Substitutions in a minibinder against a CID domain-containing protein

Target, a CID domain-containing protein from Caenorhabditis japonica: MLLKSAISAGTDEKRVALFYVMNDVVQKAKMKHADMLIPAFQPAVLTAVGIGRKQDKVKLVMKRCIQIFKSRNVFSPASITAMENLLGAF

Starting minibinder, 68 residues: MDEYEKETLKALDKIGNPKIKKAYKKLRKLLDKLVKSLKNGDKAKKIVKEILATNFKIPILLANHPDQ

Predicted structure:
Amino acid sequence: MLLKSAISAGTDEKRVALFYVMNDVVQKAKMKHADMLIPAFQPAVLTAVGIGRKQDKVKLVMKRCIQIFKSRNVFSPASITAMENLLGAF
Amino acid sequence: MDEYEKETLKALDKIGNPKIKKAYKKLRKLLDKLVKSLKNGDKAKKIVKEILATNFKIPILLANHPDQ
Repeated sequence: MLLKSAISAGTDEKRVALFYVMNDVVQKAKMKHADMLIPAFQPAVLTAVGIGRKQDKVKLVMKRCIQIFKSRNVFSPASITAMENLLGAF
Repeated sequence: MDEYEKETLKALDKIGNPKIKKAYKKLRKLLDKLVKSLKNGDKAKKIVKEILATNFKIPILLANHPDQ
């Protein structure tokens, strides 16, 4: 299998990496009480969910992160519902 | 110490793009700056805009990198 096959699979890896970056930023902001960043970041997170939901590997990563957002109240219930609706059934 | 940072760096290392890794580290520094500036509302708002702009760079760098 050539390097080109790894680059094609890397589309999933790139979207996973993007979502992990955003997850780190919002989780740290919540932990350090920089809550003003959370609503400002929501459109970027929703856009990433809309893009990544098309790929099963990315979708699984996002489901895990969104469950943590929910359990830690990182985002409002309305924001969590919007993210969950974009992903479909859990 | 920071589970999310370790996981994020692991994912970025798979991509192998030092410009993207630098942008992520900038986000971490800006977040620390935001935390220190929370009592200054105007400064905090400016830092939030910087964080959002820096975050938006990452999908662009991912799309334009030679290994895409």

The site is largely helical, with a nonpolar centre formed by target Leu18, Val21, Val25, Leu37 and Phe41, bordered by the charges of target Lys14, Asp24, Lys28 and Lys32. All three helices of the binder touch it. Below, target residues are marked as such, and all others belong to the binder. Structures and outcomes alike are computed rather than measured, and real binding may differ.

Trial 1. L31V/N55F replaces Leu31, which rests on target Lys28 and Ala29, and Asn55, which meets target Phe41. The predicted effect on affinity is beneficial, and both substitutions are carried forward. Val31 keeps the same partners, while Phe55 reaches target Leu18, Val21, Met22, Phe41 and Ala44. An aromatic ring plausibly fills this nonpolar patch better than an amide, although neither substitution is tested alone.

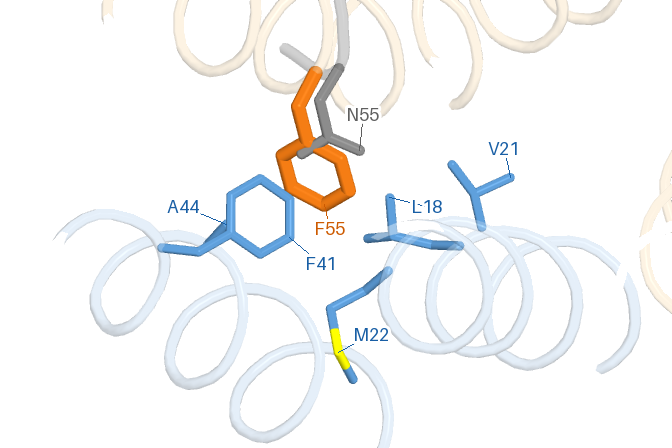
N55F, with the old side chain in gray, the new one in orange, and target Leu18, Val21, Met22, Phe41 and Ala44 in blue. Each close-up shows one of several predicted models, with close polar atoms joined by dashes; a bond that most other predictions lack is treated as absent in the text.

Trial 2. L62A shortens a helix 3 leucine that touches target Lys14 and Leu18 and makes a backbone hydrogen bond to the former. Following L62A, predicted binding is reduced, and the running best stands. Ala62 still touches target Lys14 but loses the hydrogen bond and the contact with target Leu18, suggesting that a methyl group is too short here.

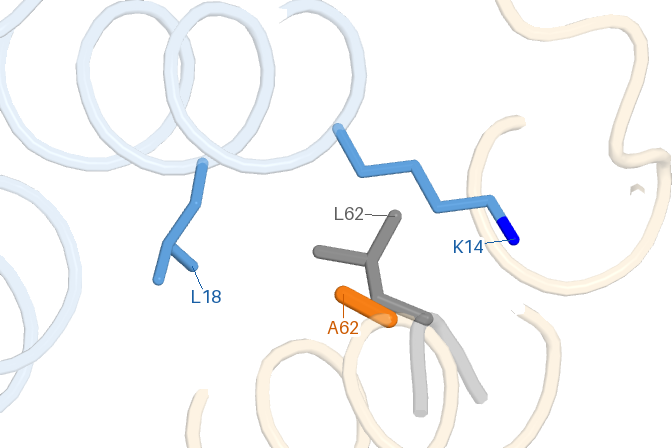
L62A beside target Lys14 and Leu18.

Trial 3. A11P/L27Y alters Ala11, against target Ala17 and Tyr20, and Leu27, against target Val25. Scoring the pair suggests much poorer binding, and it is dropped. The binder cannot be placed with confidence, so its new contacts are unknown. Proline may disrupt helix 1, tyrosine may crowd the interface, or both.

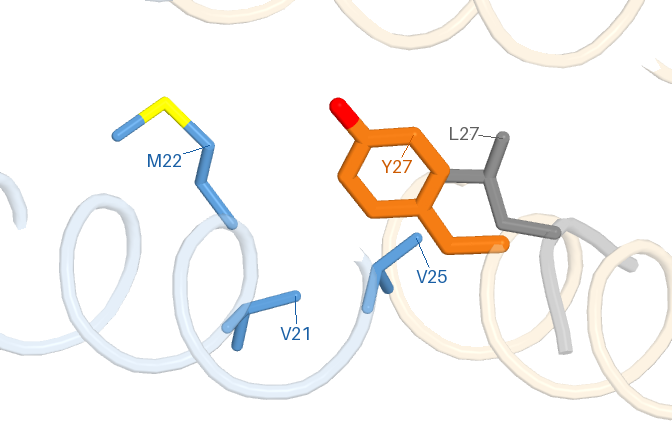
L27Y with target Val21, Met22 and Val25.

Trial 4. I51E/D67R changes Ile51, which lies on target Leu37 and Phe41, and Asp67, which forms a salt bridge with target Lys14. The pair is flagged for a possible affinity loss and is not kept. The binder shifts, and neither new residue holds a stable target contact. Placing a charge on nonpolar surface and breaking an ion pair could each be costly.

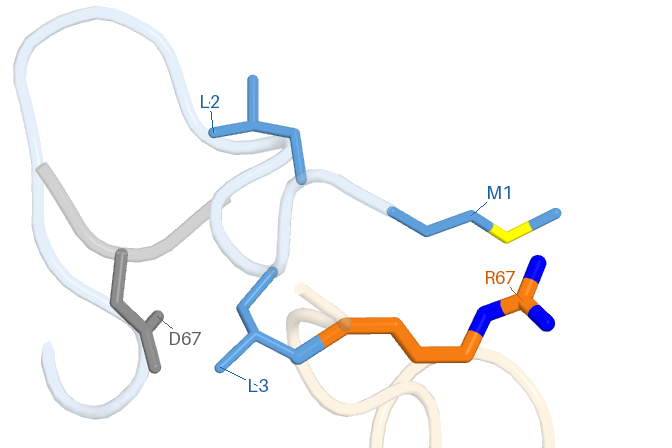
D67R, with the old binder laid onto the new pose, and target Met1, Leu2 and Leu3.

Trial 5. I51N/I58E replaces Ile51 again, together with Ile58, which contacts target Leu18 and Val21. The expected effect on affinity is strongly detrimental. Both positions disengage from the target and the binder moves, probably because polar groups on this face of helix 3 would have to shed water without finding partners.

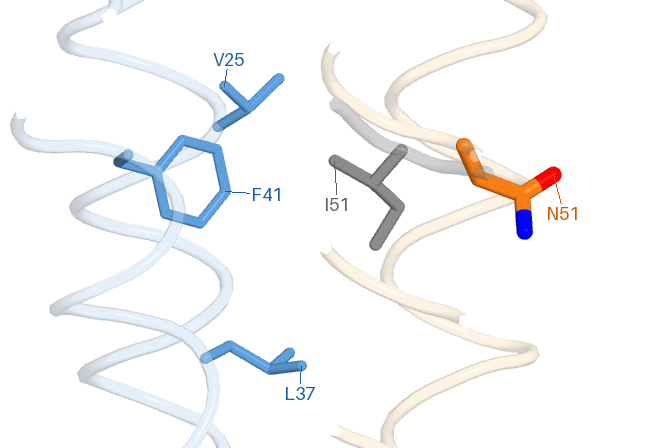
I51N with target Val25, Leu37 and Phe41.

Trial 6. T8I/A44W changes Thr8, which touches target Tyr20 and Val21 and hydrogen-bonds to the backbone of the former, and binder Ala44, next to target Met36. Following these substitutions, modelled binding is reduced. Ile8 meets target Tyr20 and Asp24 without the hydrogen bond, other helix 1 contacts fall away, and Trp44 finds no new partner. The missing hydroxyl may be responsible, though the bulk of tryptophan cannot be excluded.

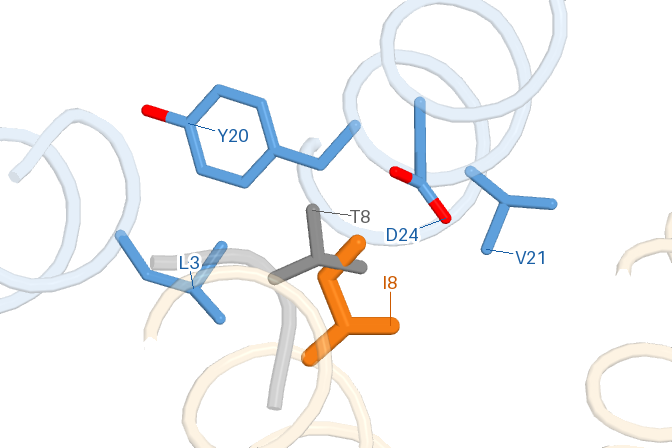
T8I with target Leu3, Tyr20, Val21 and Asp24.

Trial 7. E7Q/L34F replaces Glu7, on target Tyr20, and Leu34, on target Ala34, Met36 and Leu37. Scoring suggests better binding, and both substitutions join the running best. Each position keeps its partners, while elsewhere Leu52 gains target Ala40, Phe56 gains target Leu3, and some helix 2 contacts are rearranged. Subtle repacking may explain the gain, which cannot be assigned to either substitution.

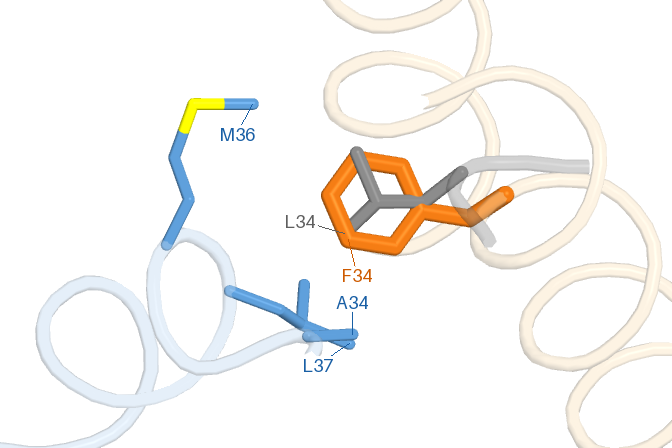
L34F beside target Ala34, Met36 and Leu37.

Trial 8. V48K replaces a helix 3 valine in contact with target Leu37. It is flagged for a possible affinity gain and is carried forward. Lys48 only grazes target Met36, Leu37 and Ala40, so the contacts do not explain the improvement.

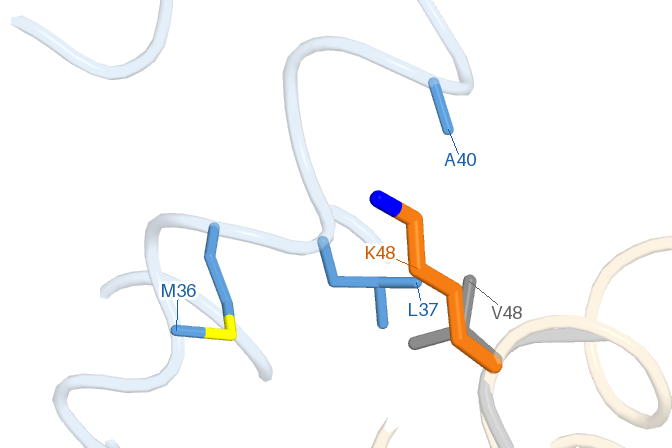
V48K with target Met36, Leu37 and Ala40.

Trial 9. L12M/I58R changes Leu12, on target Val21, and Ile58, now only brushing target Leu18 and Val21. The computed effect on affinity is strongly detrimental. Met12 contacts target Ala17 instead, Arg58 has no lasting partner, and Leu62 loses its hold on target Lys14. As in trial 5, a charge at position 58 may be poorly tolerated near nonpolar surface, but neither trial isolates it.

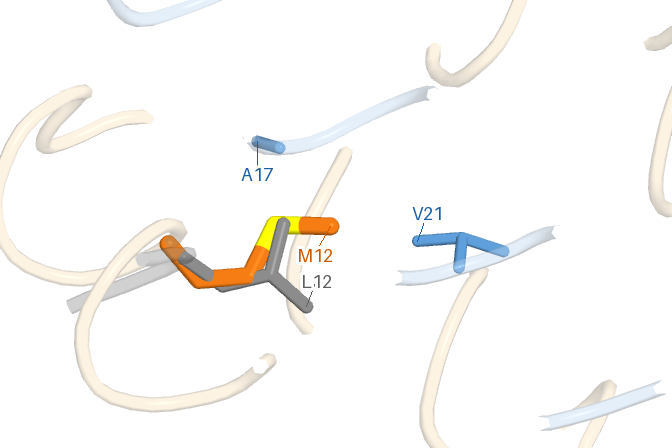
L12M with target Ala17 and Val21.

Trial 10. L27N replaces the helix 2 leucine that covers target Val25. Following this single substitution, predicted binding is greatly reduced. Asn27 scarcely reaches that valine, and Ile51 and Phe55 lose target Phe41 and Ala44, respectively. Leucine thus appears both to bury nonpolar surface and to support the packing of helix 3.

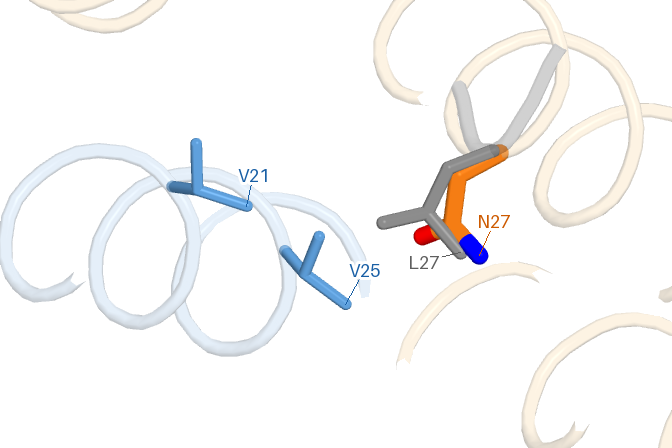
L27N beside target Val21 and Val25.

Trial 11. Y24F/P66D alters Tyr24, which touches target Val21 and Asp24 and hydrogen-bonds to the latter, and Pro66, a loop residue without a stable target contact. Scoring suggests essentially unchanged binding, and the pair is not kept. Phe24 preserves the packing without the hydrogen bond, and Asp66 stays unengaged. The hydroxyl seems dispensable, perhaps because Glu5 and Arg28 make new contacts with target Asp24.

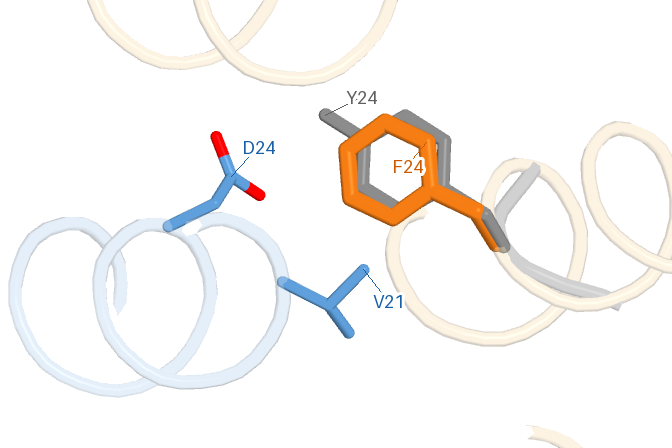
Y24F with target Val21 and Asp24.

Trial 12. K14W/V35I replaces binder Lys14, which has no consistent target partner, and Val35, on target Lys32. The pair is flagged as possibly neutral for affinity, and the running best stands. Trp14 reaches target Glu13, and Ile35 adds target Lys28. Nonpolar contact with these flexible, charged side chains is probably worth little.

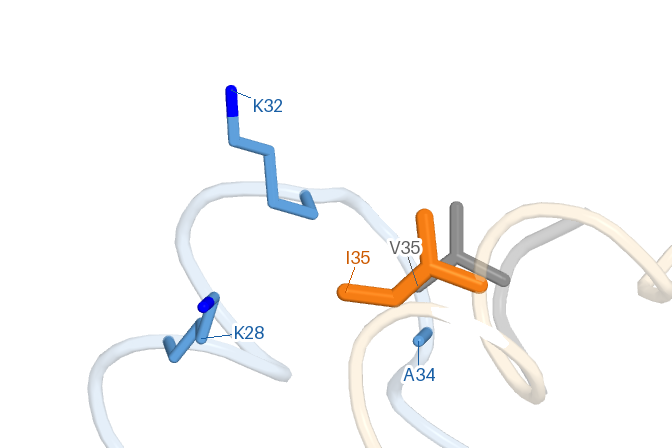
V35I with target Lys28, Lys32 and Ala34.

Trial 13. H65Y changes a loop histidine that leans on target Lys14 and makes a backbone hydrogen bond to it. The predicted effect on affinity is detrimental. Tyr65 retains the hydrogen bond but not the packing, which suggests that the larger ring fits less well against the lysine.

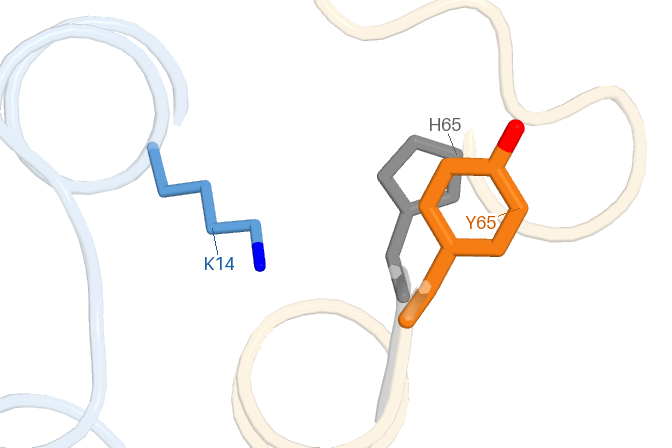
H65Y beside target Lys14.

Trial 14. V35I, this time alone, enlarges the valine lying against target Lys32. Following V35I, expected binding is about the same, and valine stays. Ile35 again adds target Lys28, supporting the inference that extra packing at this edge contributes little.

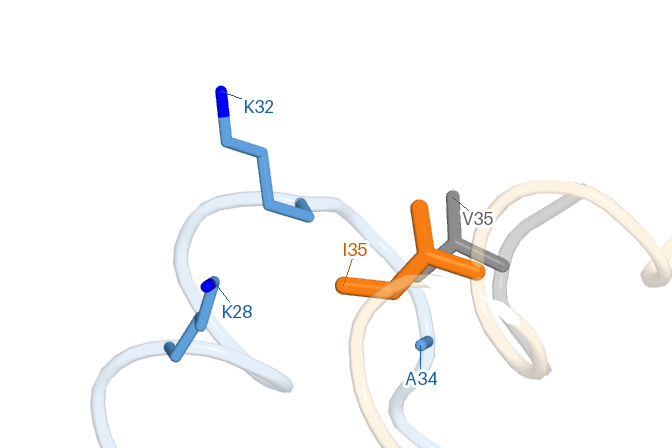
V35I beside target Lys28, Lys32 and Ala34.

Trial 15. T8I/L52A replaces Thr8, hydrogen-bonded to the backbone of target Tyr20, and Leu52, on target Ala40 and Phe41. Scoring suggests much poorer binding. Ile8 cannot make the hydrogen bond, Ala52 only skims target Ala40, and the binder shifts, with Tyr4 losing target Gln27 and Arg72. The loss exceeds that in trial 6, possibly because helices 1 and 3 are loosened together.

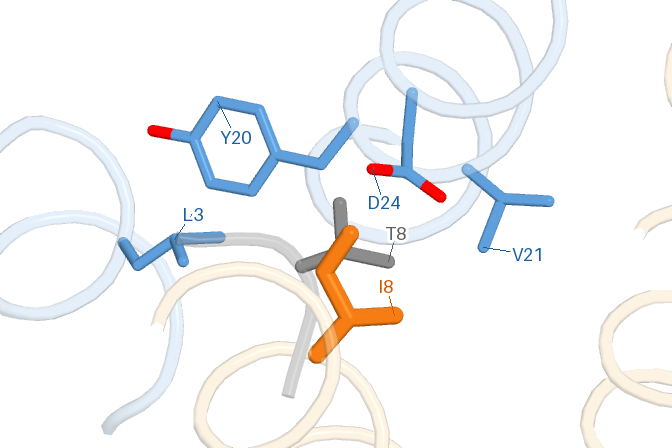
T8I beside target Leu3, Tyr20, Val21 and Asp24.

Trial 16. Q7V/F56I changes Gln7, on target Tyr20, and Phe56, on target Leu3. The pair is flagged for a possible large loss of affinity. Val7 still meets the tyrosine, whereas Ile56 no longer holds the target. Loss of the ring's reach is a plausible cause, though both new residues are also β-branched and may suit their helices less well.

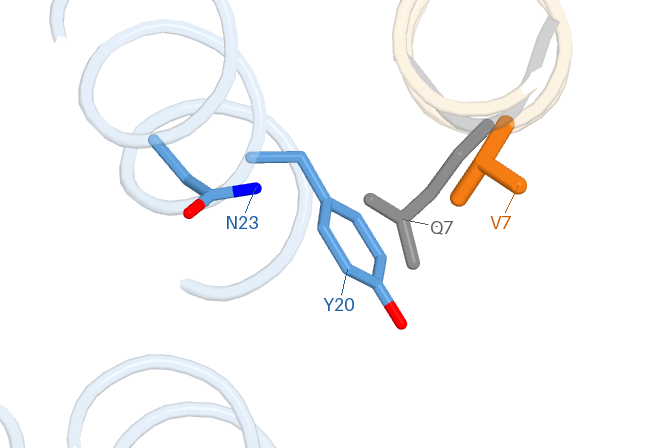
Q7V with target Tyr20 and Asn23.

Trial 17. Q7E/L62M restores glutamate in place of Gln7, on target Tyr20, and replaces Leu62, on target Lys14 and Leu18. No appreciable effect on affinity is expected, and neither substitution is kept. Glu7 touches the tyrosine only lightly, while Met62 retains the leucine's packing and backbone hydrogen bond and adds target Ala17. Unlike alanine, methionine appears long enough for this position.

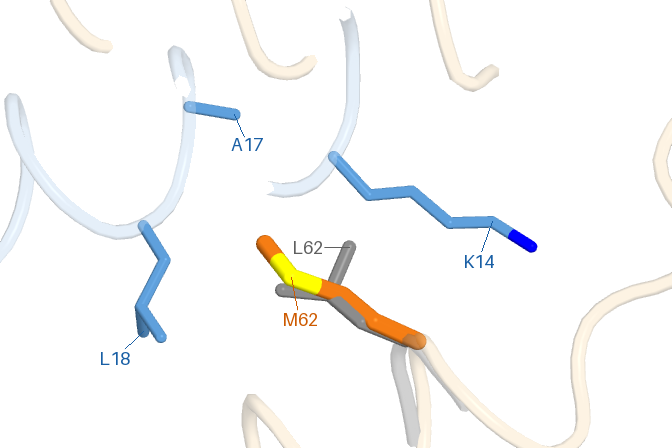
L62M with target Lys14, Ala17 and Leu18.

Trial 18. E5K/F34L changes Glu5, in marginal contact with target Asp24, and Phe34, on target Ala34, Met36 and Leu37. Following the pair, modelled binding is essentially unaltered, and the running best stands. Lys5 remains marginal, and Leu34 keeps the same partners. Either nonpolar residue seems adequate at position 34, leaving the source of the gain in trial 7 unresolved.

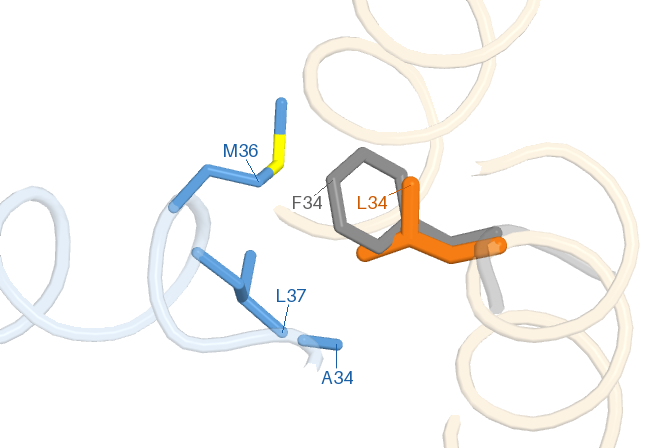
F34L beside target Ala34, Met36 and Leu37.

Trial 19. T8Y/V35R replaces Thr8, set against target Tyr20 and Val21, and Val35, on target Lys32. Scoring suggests much poorer binding. Tyr8 touches target Tyr20 without threonine's hydrogen bond, Arg35 stays on target Lys32, and the binder moves, losing the bond from Tyr4 to target Arg72. Crowding at position 8 and charge repulsion at position 35 may both contribute.

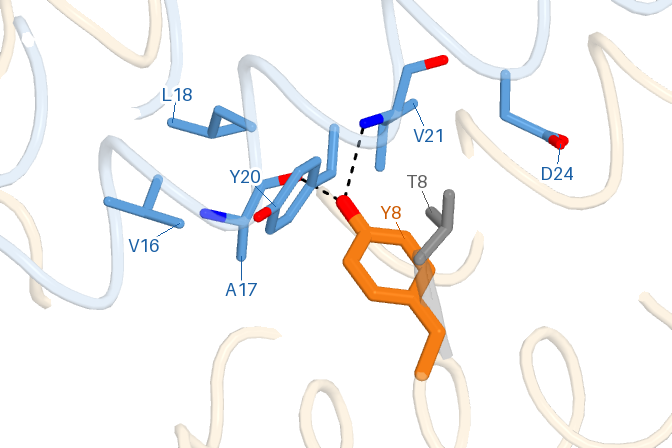
T8Y with target residues including Ala17, Tyr20, Val21 and Asp24.

The overall best is the design from trial 8, which carries E7Q/L31V/L34F/V48K/N55F and has a confidently modelled interface. It is predicted to bind far better than the starting design.

Final sequence: MDEYEKQTLKALDKIGNPKIKKAYKKLRKLVDKFVKSLKNGDKAKKIKKEILATFFKIPILLANHPDQ

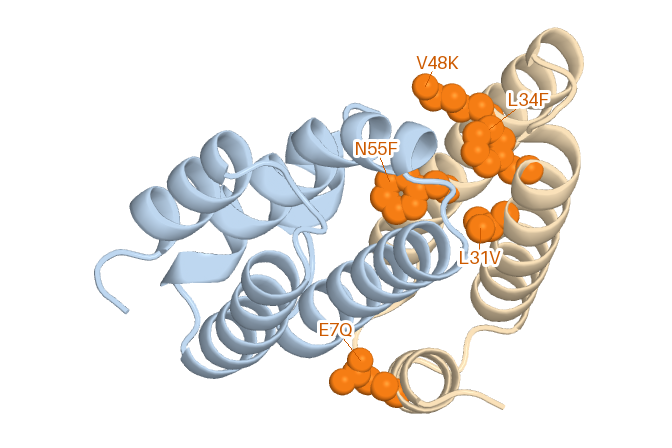
The final complex, with the target in pale blue, the binder in pale orange, and side chains that differ from the start as orange spheres.

The predictions favor a binder that covers the target's nonpolar centre with nonpolar side chains: Leu27 on target Val25, Ile51 and Leu52 around target Phe41, Phe55 among target Leu18, Val21, Met22 and Phe41, and Phe56 on target Leu3. The evidence is most direct for Leu27, since the others change only in pairs. On helix 1 they favor the small, hydrogen-bonding Thr8 against the backbone of target Tyr20. Around target Lys14 they favor a long nonpolar residue at position 62, histidine over tyrosine at 65 and, less certainly, an acidic residue at 67. Lysine is preferred to valine at 48, while 24 appears to accept tyrosine or phenylalanine, 34 leucine or phenylalanine, and 35 valine or isoleucine.

The predictions disfavor a small polar residue at position 27 and truncation at 62. On the evidence of paired substitutions, they also argue against polar or charged residues at 51 and 58, bulkier residues at 8, and proline within helix 1.